The target is a phage adaptor protein from the Rhizobium/Agrobacterium group, possibly a single domain of it: MIATCAELIASVKDYSLRTDAPVEMLIQLAESEIAPMIKHYKALKTVDIPINANLTAPLPNDLHELRYVKVDNRNTKQVGVFGGVAPSSEVAFVVLDGLMHFSGYGELETAKVVYWSKIPALNASNPTNWLLTDYPSVYLYATLVQLYRWARDIDGEASASASLGQAMSALVIDDKRYNQSGTGYTFGGVDGW

The starting design is a 63-residue minibinder: SPSKYYFKGEYYTFEEMVELYKEYKKEEGKDSVESKVAKVFIYHFYYNLHGEYAEEKIEELLQ

This is the structural model for those sequences.
């Protein structure tokens, strides 16, 4: 099947019947277009980061978006204009220059950071990731959308876009099922695909 | 009522936080990490005290 970046490149060439397309670049364009749309439980990571003596901790290198942060089991607020909750039981933090800067009562020792990670870019040095492994059709059709757009093939692009929509729907349904685990919810068909 | 704010290992009143920012600005410049961080927490502290975001008032205090 499609398990590696090299196999993805080959599959894109075979599916499109083209040998003249810059497929490595098209994969990069596909990734940049779909990555912001993916907040999925398989991208979710939890790390414990020691808080330095100056009350900072580095953000994870692969951070896409913070879900939440706890400091020594206390809830935190990311600082901006937030509601007027007194800080006595909570910790405030600001993100600046790749660091979380904490403020709050008492000792602040460990930040438990829960976040959606970046999907590592596919290339020769990084030939697979969880998205390719678990949702190869998303990668295939997202790259084909870019290929047909590059080639100005309106019918090809429309077809690849419809197939991408179906592949993305499966990914979204899986995430919703995971997040609703134990609730008894059953999804009907996803409209708009 | 919480009239003090824990910051960088110490407890500050709002006025003390403003003075801390001014010290950072004088010593390290307004674009330093310490100045920027202190300013963000001053806005947060003001909001917790007063329930409003008062950019013009706070910027005047920080001059």
């Amino acid at each position: 099947m499609i398990a590696t970046c090299a196999e993805l490149i080959a599959s894109v060439k075979d599916y499109s019947l083209r040998t003249d397309a810059p497929v490595e670049m098209l994969i990069q364009l596909a990734e940049s277009e779909i990555a912001p749309m993916i907040k999925h439980y398989k991208a979710l990571k939890t790390v414990d980061i020691p808080i330095n003596a100056n009350l900072t901790a580095p953000l994870p290198n692969d951070l896409h978006e913070l879900r939440y942060v706890k400091v020594d089991n206390r809830n935190t607020k990311q600082v901006g204009v937030f509601g007027g909750v007194a800080p006595s039981s909570e910790v405030a933090f600001v993100v600046l220059d790749g660091l979380m800067h904490f403020s709050g009562y008492g000792e602040l020792e460990t930040a438990k950071v829960v976040y959606w990670s970046k999907i590592p870019a596919l290339n020769a040095s990084n030939p697979t990731n969880w998205l390719l492994t678990d949702y190869p059709s998303v990668y295939l059709y997202a790259t084909l959308v870019q290929l047909y757009r590059w080639a100005r093939d309106i019918d090809g692009e429309a077809s690849a876009s419809a197939s991408l929509g179906q592949a993305m729907s499966a990914l979204v349904i899986d995430d919703k099922r995971y997040n609703q685990s134990g609730t008894g919810y059953t999804f009907g068909g996803v409209d708009g695909w | 009522s919480p009239s003090k704010y824990y910051f960088k290992g110490e407890y500050y009143t709002f006025e003390e936080m403003v003075e801390l920012y001014k010290e950072y600005k004088k010593e390290e410049g307004k674009d330093s990490v310490e100045s920027k961080v202190a300013k963000v927490f001053i806005y947060h502290f003001y909001y917790n005290l007063h329930g409003e975001y008062a950019e013009e008032k706070i910027e005047e205090l920080l001059q």

It has two short strands and three helices, and it settles into no reliable position on the target. Every structure and binding effect here comes from computation, not experiment. Residues are the binder's unless marked as the target's.

## Mutant 1

Y5V+K39R+Y47M is built from the starting design, the first incumbent, and is predicted to be the weaker binder. It replaces tyrosines on strand 1 and helix 2 while keeping a positive charge at 39. Neither design docks convincingly, so no edit can be singled out.

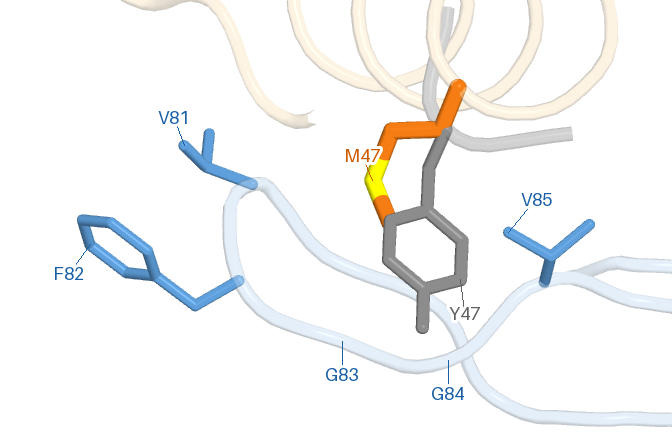
Y47M near target V81 to V85, with the old side chain gray, the new one orange and target residues blue. Only one of the repeated predictions is pictured each time, with dashes for its possible hydrogen bonds; some don't hold up in repeat predictions, and the text doesn't count them.

## Mutant 2

For K4I, the predicted binding is weakened. A charged loop residue turns hydrophobic, but with placement still uncertain, contacts offer no explanation.

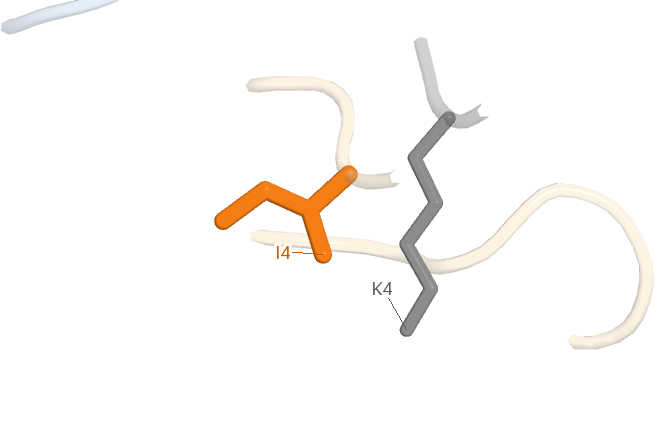
K4I, with no target residue close enough to draw.

## Mutant 3

Bearing Y47V, the design is expected to bind less strongly. Valine is smaller than tyrosine and poorly suited to helices, which may matter in helix 2. The pose remains unresolved.

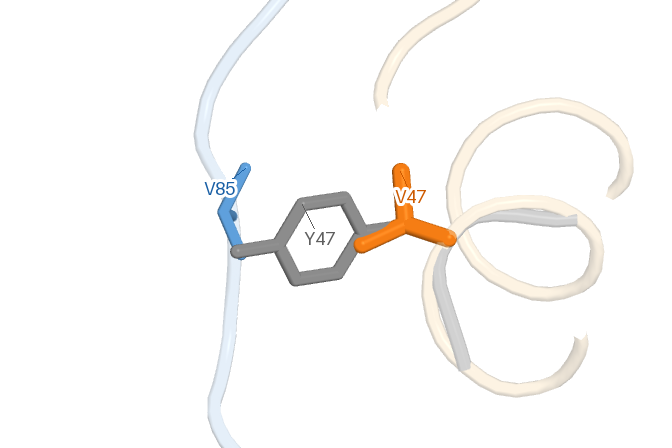
Y47V near target V85, with the old binder laid onto the new pose.

## Mutant 4

Once Y6D is made, the modelled grip is looser than the incumbent's. Aspartate replaces a ring that suits strand 1 with a charge that generally does not, though there are no dependable contacts to compare.

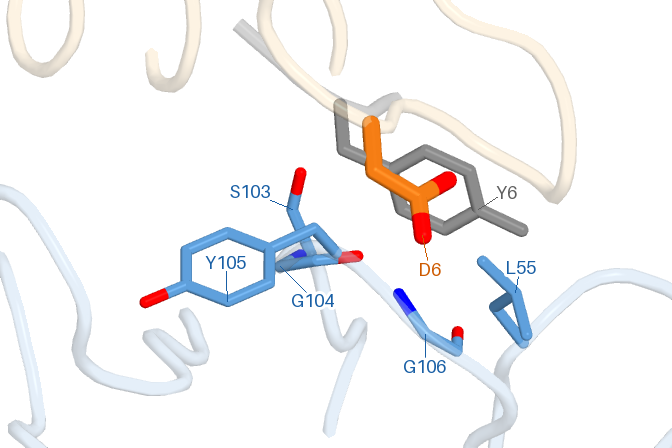
Y6D near target L55 and S103 to G106.

## Mutant 5

V37I is a predicted setback. It adds just one carbon on helix 2, and with neither design reliably placed, the cause is unclear.

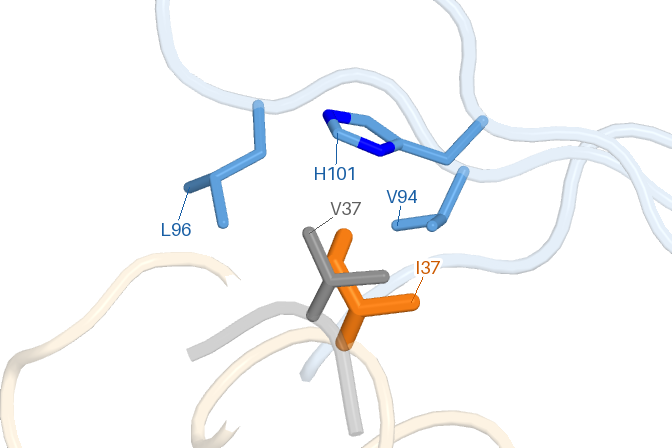
V37I near target V94, L96 and H101.

## Mutant 6

For H44Y+F45W, the computed binding outlook is negative. Enlarging these neighboring rings on helix 2 leaves the binder still without a settled position.

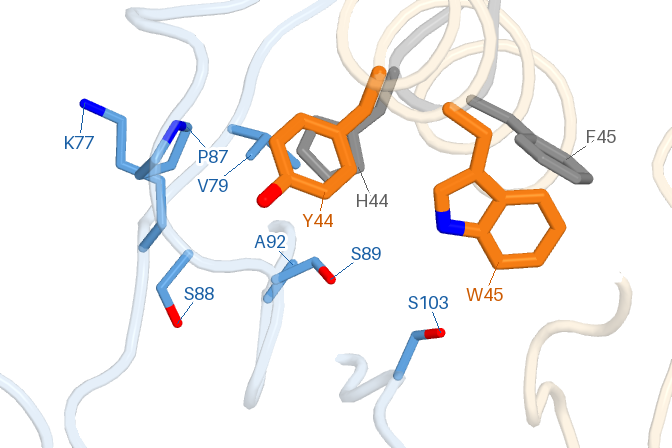
H44Y+F45W near target K77, V79, A92 and S103.

## Mutant 7

Y11L is predicted to be the stronger binder and becomes the incumbent. L11, on strand 2, makes no consistent target contact, so its benefit is presumably indirect, perhaps through how the strands sit against the helices.

The binder now has a defined pose. On helix 2, K36, V37 and V40 lie against a patch formed by target G80, V94, L96 and H101. The backbone of K8 hydrogen-bonds to target S103 and G104, while H44 and Y53 meet the target loop spanning V79 to A86.

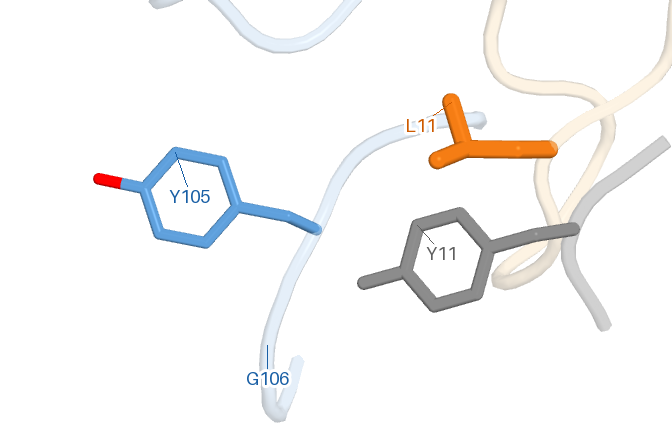
Y11L near target Y105 and G106.

## Mutant 8

With F7M+K8R, predicted binding is greatly weakened. F7, on strand 1, only grazes target S103, while K8, in the following loop, rests against target L55 alongside its backbone bonds. The mutant loses the pose despite keeping the charge, and either edit could be responsible.

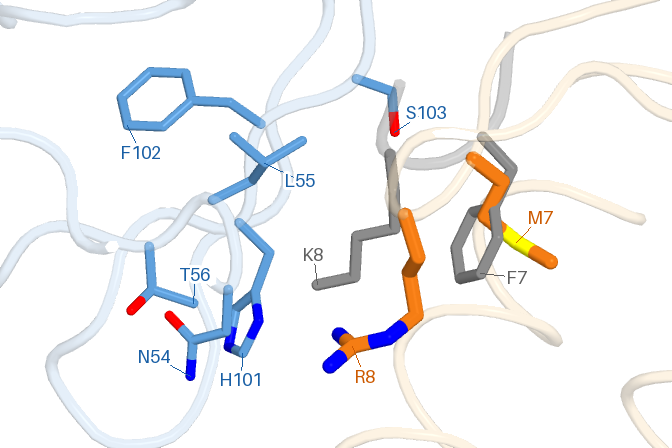
F7M+K8R near target L55 and H101 to S103, with the mutant laid onto the earlier pose.

## Mutant 9

Carrying K8Y+G9L+Y53I, the design is expected to bind far less strongly. In the incumbent, G9 brushes target L55 and G104, and the loop residue Y53 lies against target F82 and hydrogen-bonds to the backbone of target F82 and G83. Isoleucine has no side-chain hydrogen-bonding group, and replacing glycine may strain the turn between the strands. No stable placement survives.

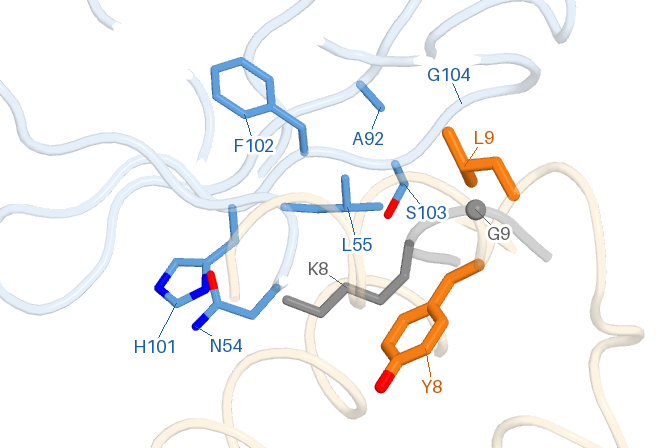
K8Y+G9L near target N54, L55 and H101 to G104, with the mutant laid onto the earlier pose.

## Mutant 10

After F7A+V37L, the modelled grip is much looser. V37 fits against target L96 and H101, where leucine may be too bulky, but removing the F7 ring could equally unsettle the binder's own fold. The pose is lost.

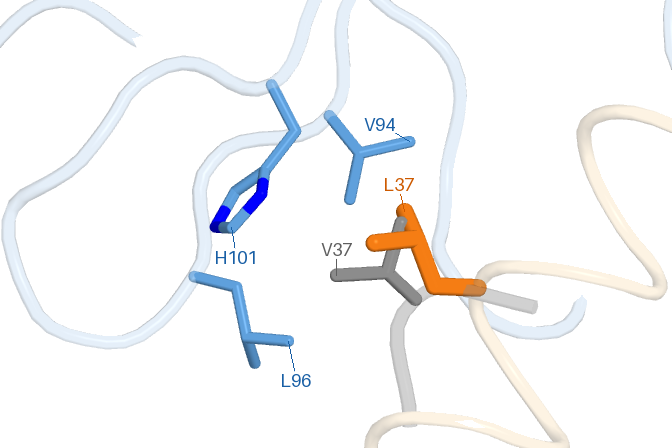
V37L near target V94, L96 and H101.

## Mutant 11

F45W is a large predicted setback. F45, on helix 2, has no lasting target contact, yet tryptophan here leaves the binder without a clear pose. The larger ring may not fit this particular arrangement, though the contacts do not show why.

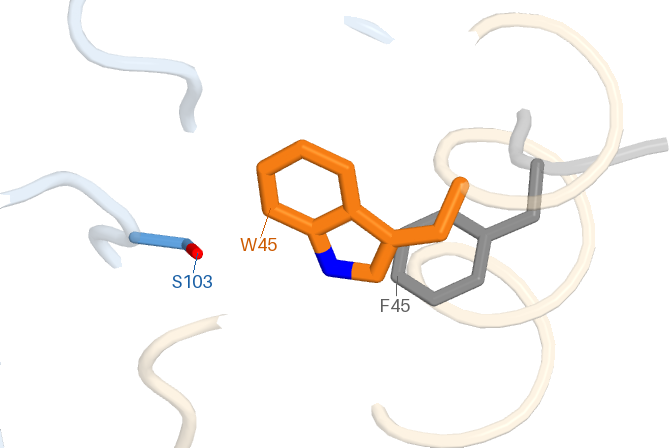
F45W near target S103.

## Mutant 12

For K8M+Y53F+E55D, the computed outlook is strongly negative. The edits remove the charge beside target L55, delete the hydroxyl from the ring against target F82, and shorten a helix 3 residue that skims that same F82. Docking becomes uncertain. A lost Y53 hydrogen bond would fit mutant 9 too, but both mutants also change K8.

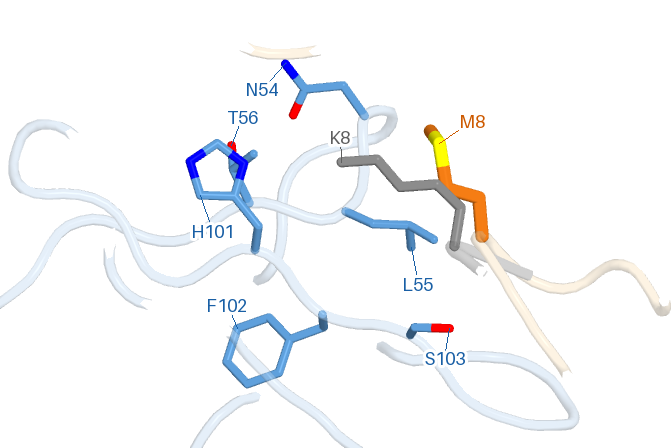
K8M near target N54, L55 and H101 to S103.

## Mutant 13

F7Y+K36E+V40I is predicted to be a much weaker binder than the incumbent. Besides adding a hydroxyl at 7, it reverses the charge of K36, which leans on target L96, and enlarges V40, which sits against target G80 and V94. Repulsion from nearby target D97 or crowding could explain the lost pose, but neither is isolated.

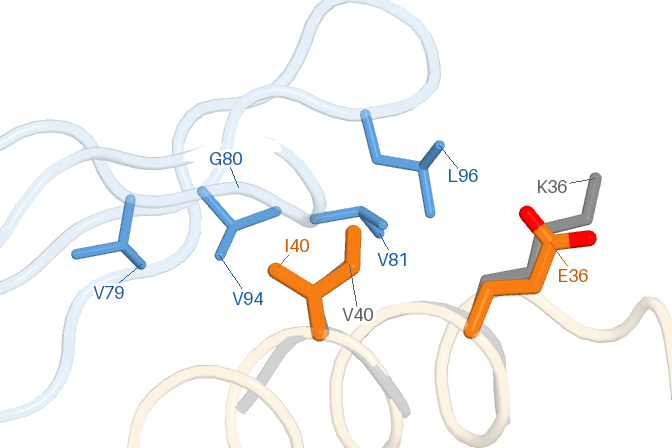
K36E+V40I near target V79 to V81, V94 and L96.

## Mutant 14

With F7L+N48D+E55D, predicted binding falls sharply and the pose dissolves. All three original residues touch the target only lightly, N48 doing so from helix 2 at target V85 and A86. Every edit of F7 so far accompanies a large loss, suggesting a structural role, though none is made alone.

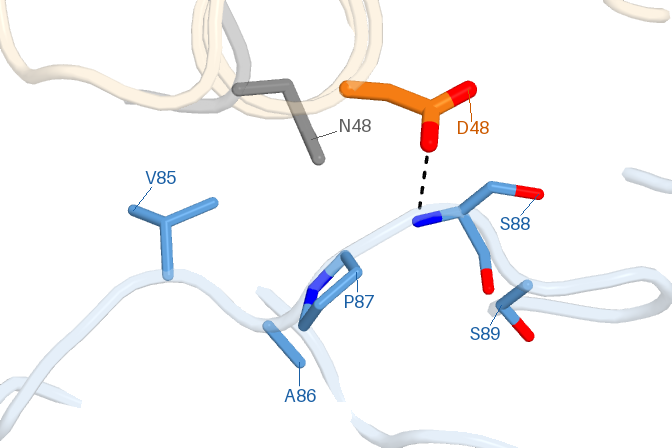
N48D near target V85 to S89.

## Mutant 15

Bearing V40E, the design is expected to bind far less strongly. Valine's snug contact with target G80 and V94 gives way to no definite pose. This single edit probably forces a charge into a nonpolar patch with nothing to compensate it.

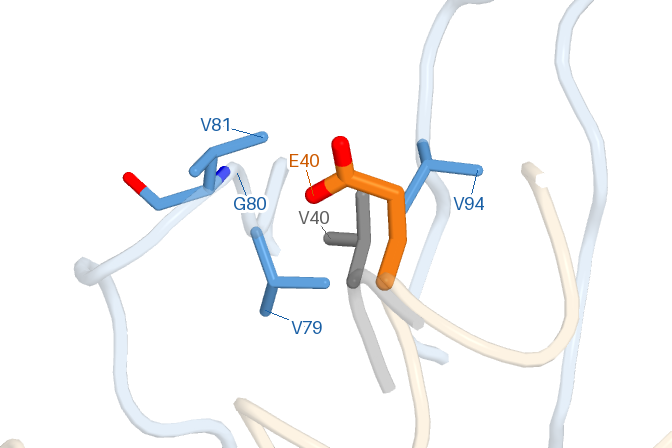
V40E near target V79 to V81 and V94.

## Mutant 16

Once F14I+H44Y+F45W is made, the modelled grip is tighter, and this mutant becomes the incumbent. The pose shifts. H44 lay against target V79, V85 and A86 and hydrogen-bonded to the backbone of target G84, whereas Y44 lies against target K77, V79 and A92. W45 gains a foothold on target S103 and G104, with a hydrogen bond to S103 that a phenyl ring cannot offer.

Strand 1 rearranges too. Y5 now meets target Y105, and Y6 trades its packing on target G104 and Y105 for backbone hydrogen bonds to target S103 and G104. K8 loses its bond to target S103.

Position 14, on helix 1, has no regular target contact before or after. Since the two ring edits fare worse in mutant 6, and F45W alone in mutant 11, their value appears to depend on their surroundings. I14 might make room for them, but it is never tested alone.

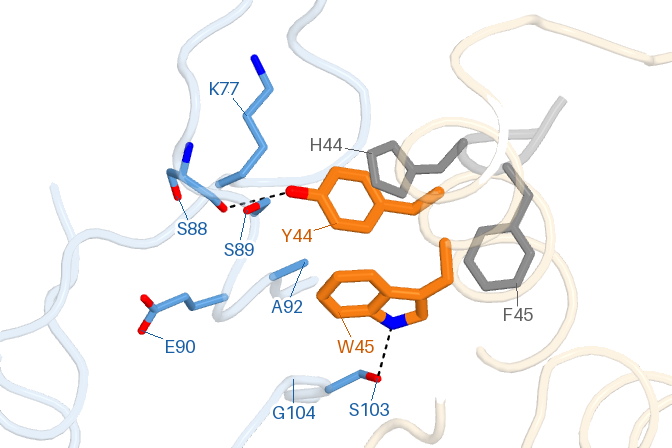
H44Y+F45W near target K77, E90, A92, S103 and G104.

## Mutant 17

V33T+N48M is a predicted improvement and becomes the incumbent. Both edits lie on helix 2. Threonine keeps valine's shape and its contact with target L96 while adding a hydrogen bond to target D97. N48 only grazed target S89, whereas methionine's longer, nonpolar chain settles against target P87. Y44 also reaches target P87, W45 reaches target E90, and Y53 meets target G83. Either edit, or both, could supply the gain.

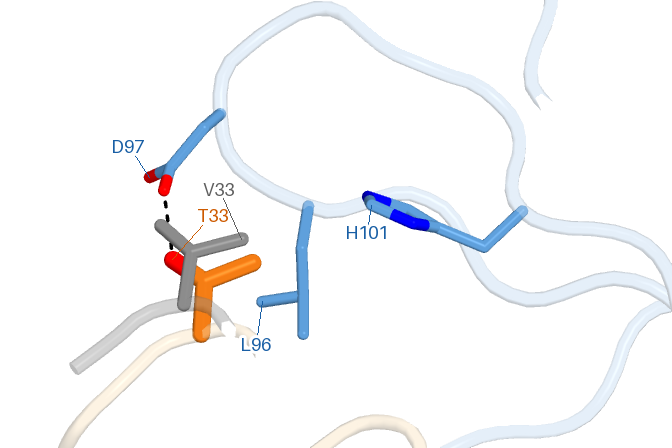
V33T near target L96, D97 and H101.

## What the target favors

The best design carries Y11L+F14I+V33T+H44Y+F45W+N48M: SPSKYYFKGELYTIEEMVELYKEYKKEEGKDSTESKVAKVFIYYWYYMLHGEYAEEKIEELLQ

It is predicted to bind far better than the start, with a well-defined interface.

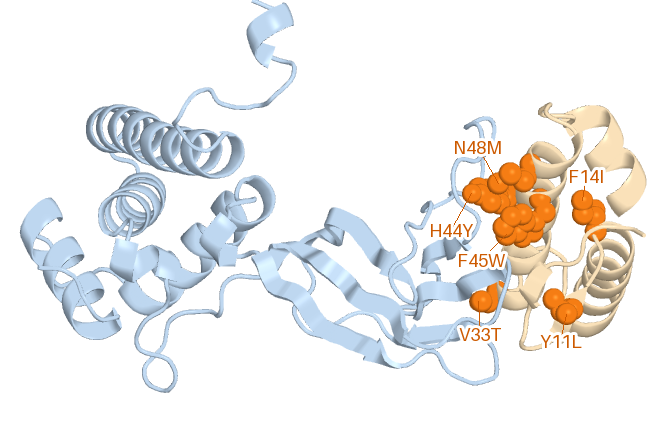
The final complex, with the target pale blue, the binder pale orange and side chains that differ from the start as orange spheres.

The predictions favor helix 2 laid across the target's strands. Small hydrophobic residues suit the middle, with V37 against target V94 and H101, and V40 against target V79, V81 and V94. Beside them, F41 spreads its ring over target A92 to V94 and H101 to S103. At one end, K36 and T33 cover target L96, and T33 offers a hydroxyl to target D97.

At the other end, large rings that can hydrogen-bond are favored, with Y44 bonding to the backbone of target S89 and W45 to target S103. Y47, M48 and Y53 cover the target loop from G83 to P87 with aromatic and nonpolar surface. On strand 1, Y5 rests on target Y105, while Y6 bonds through its backbone to target S103 and G104 and packs against target G106 and E107.

The predictions argue against a negative charge at 40 and against adding W45 without accompanying edits. Less firmly, they discourage enlarging V37 or disturbing F7, K8 and Y53. Positions outside the interface deserve attention too, since a defined pose first appears with leucine at 11.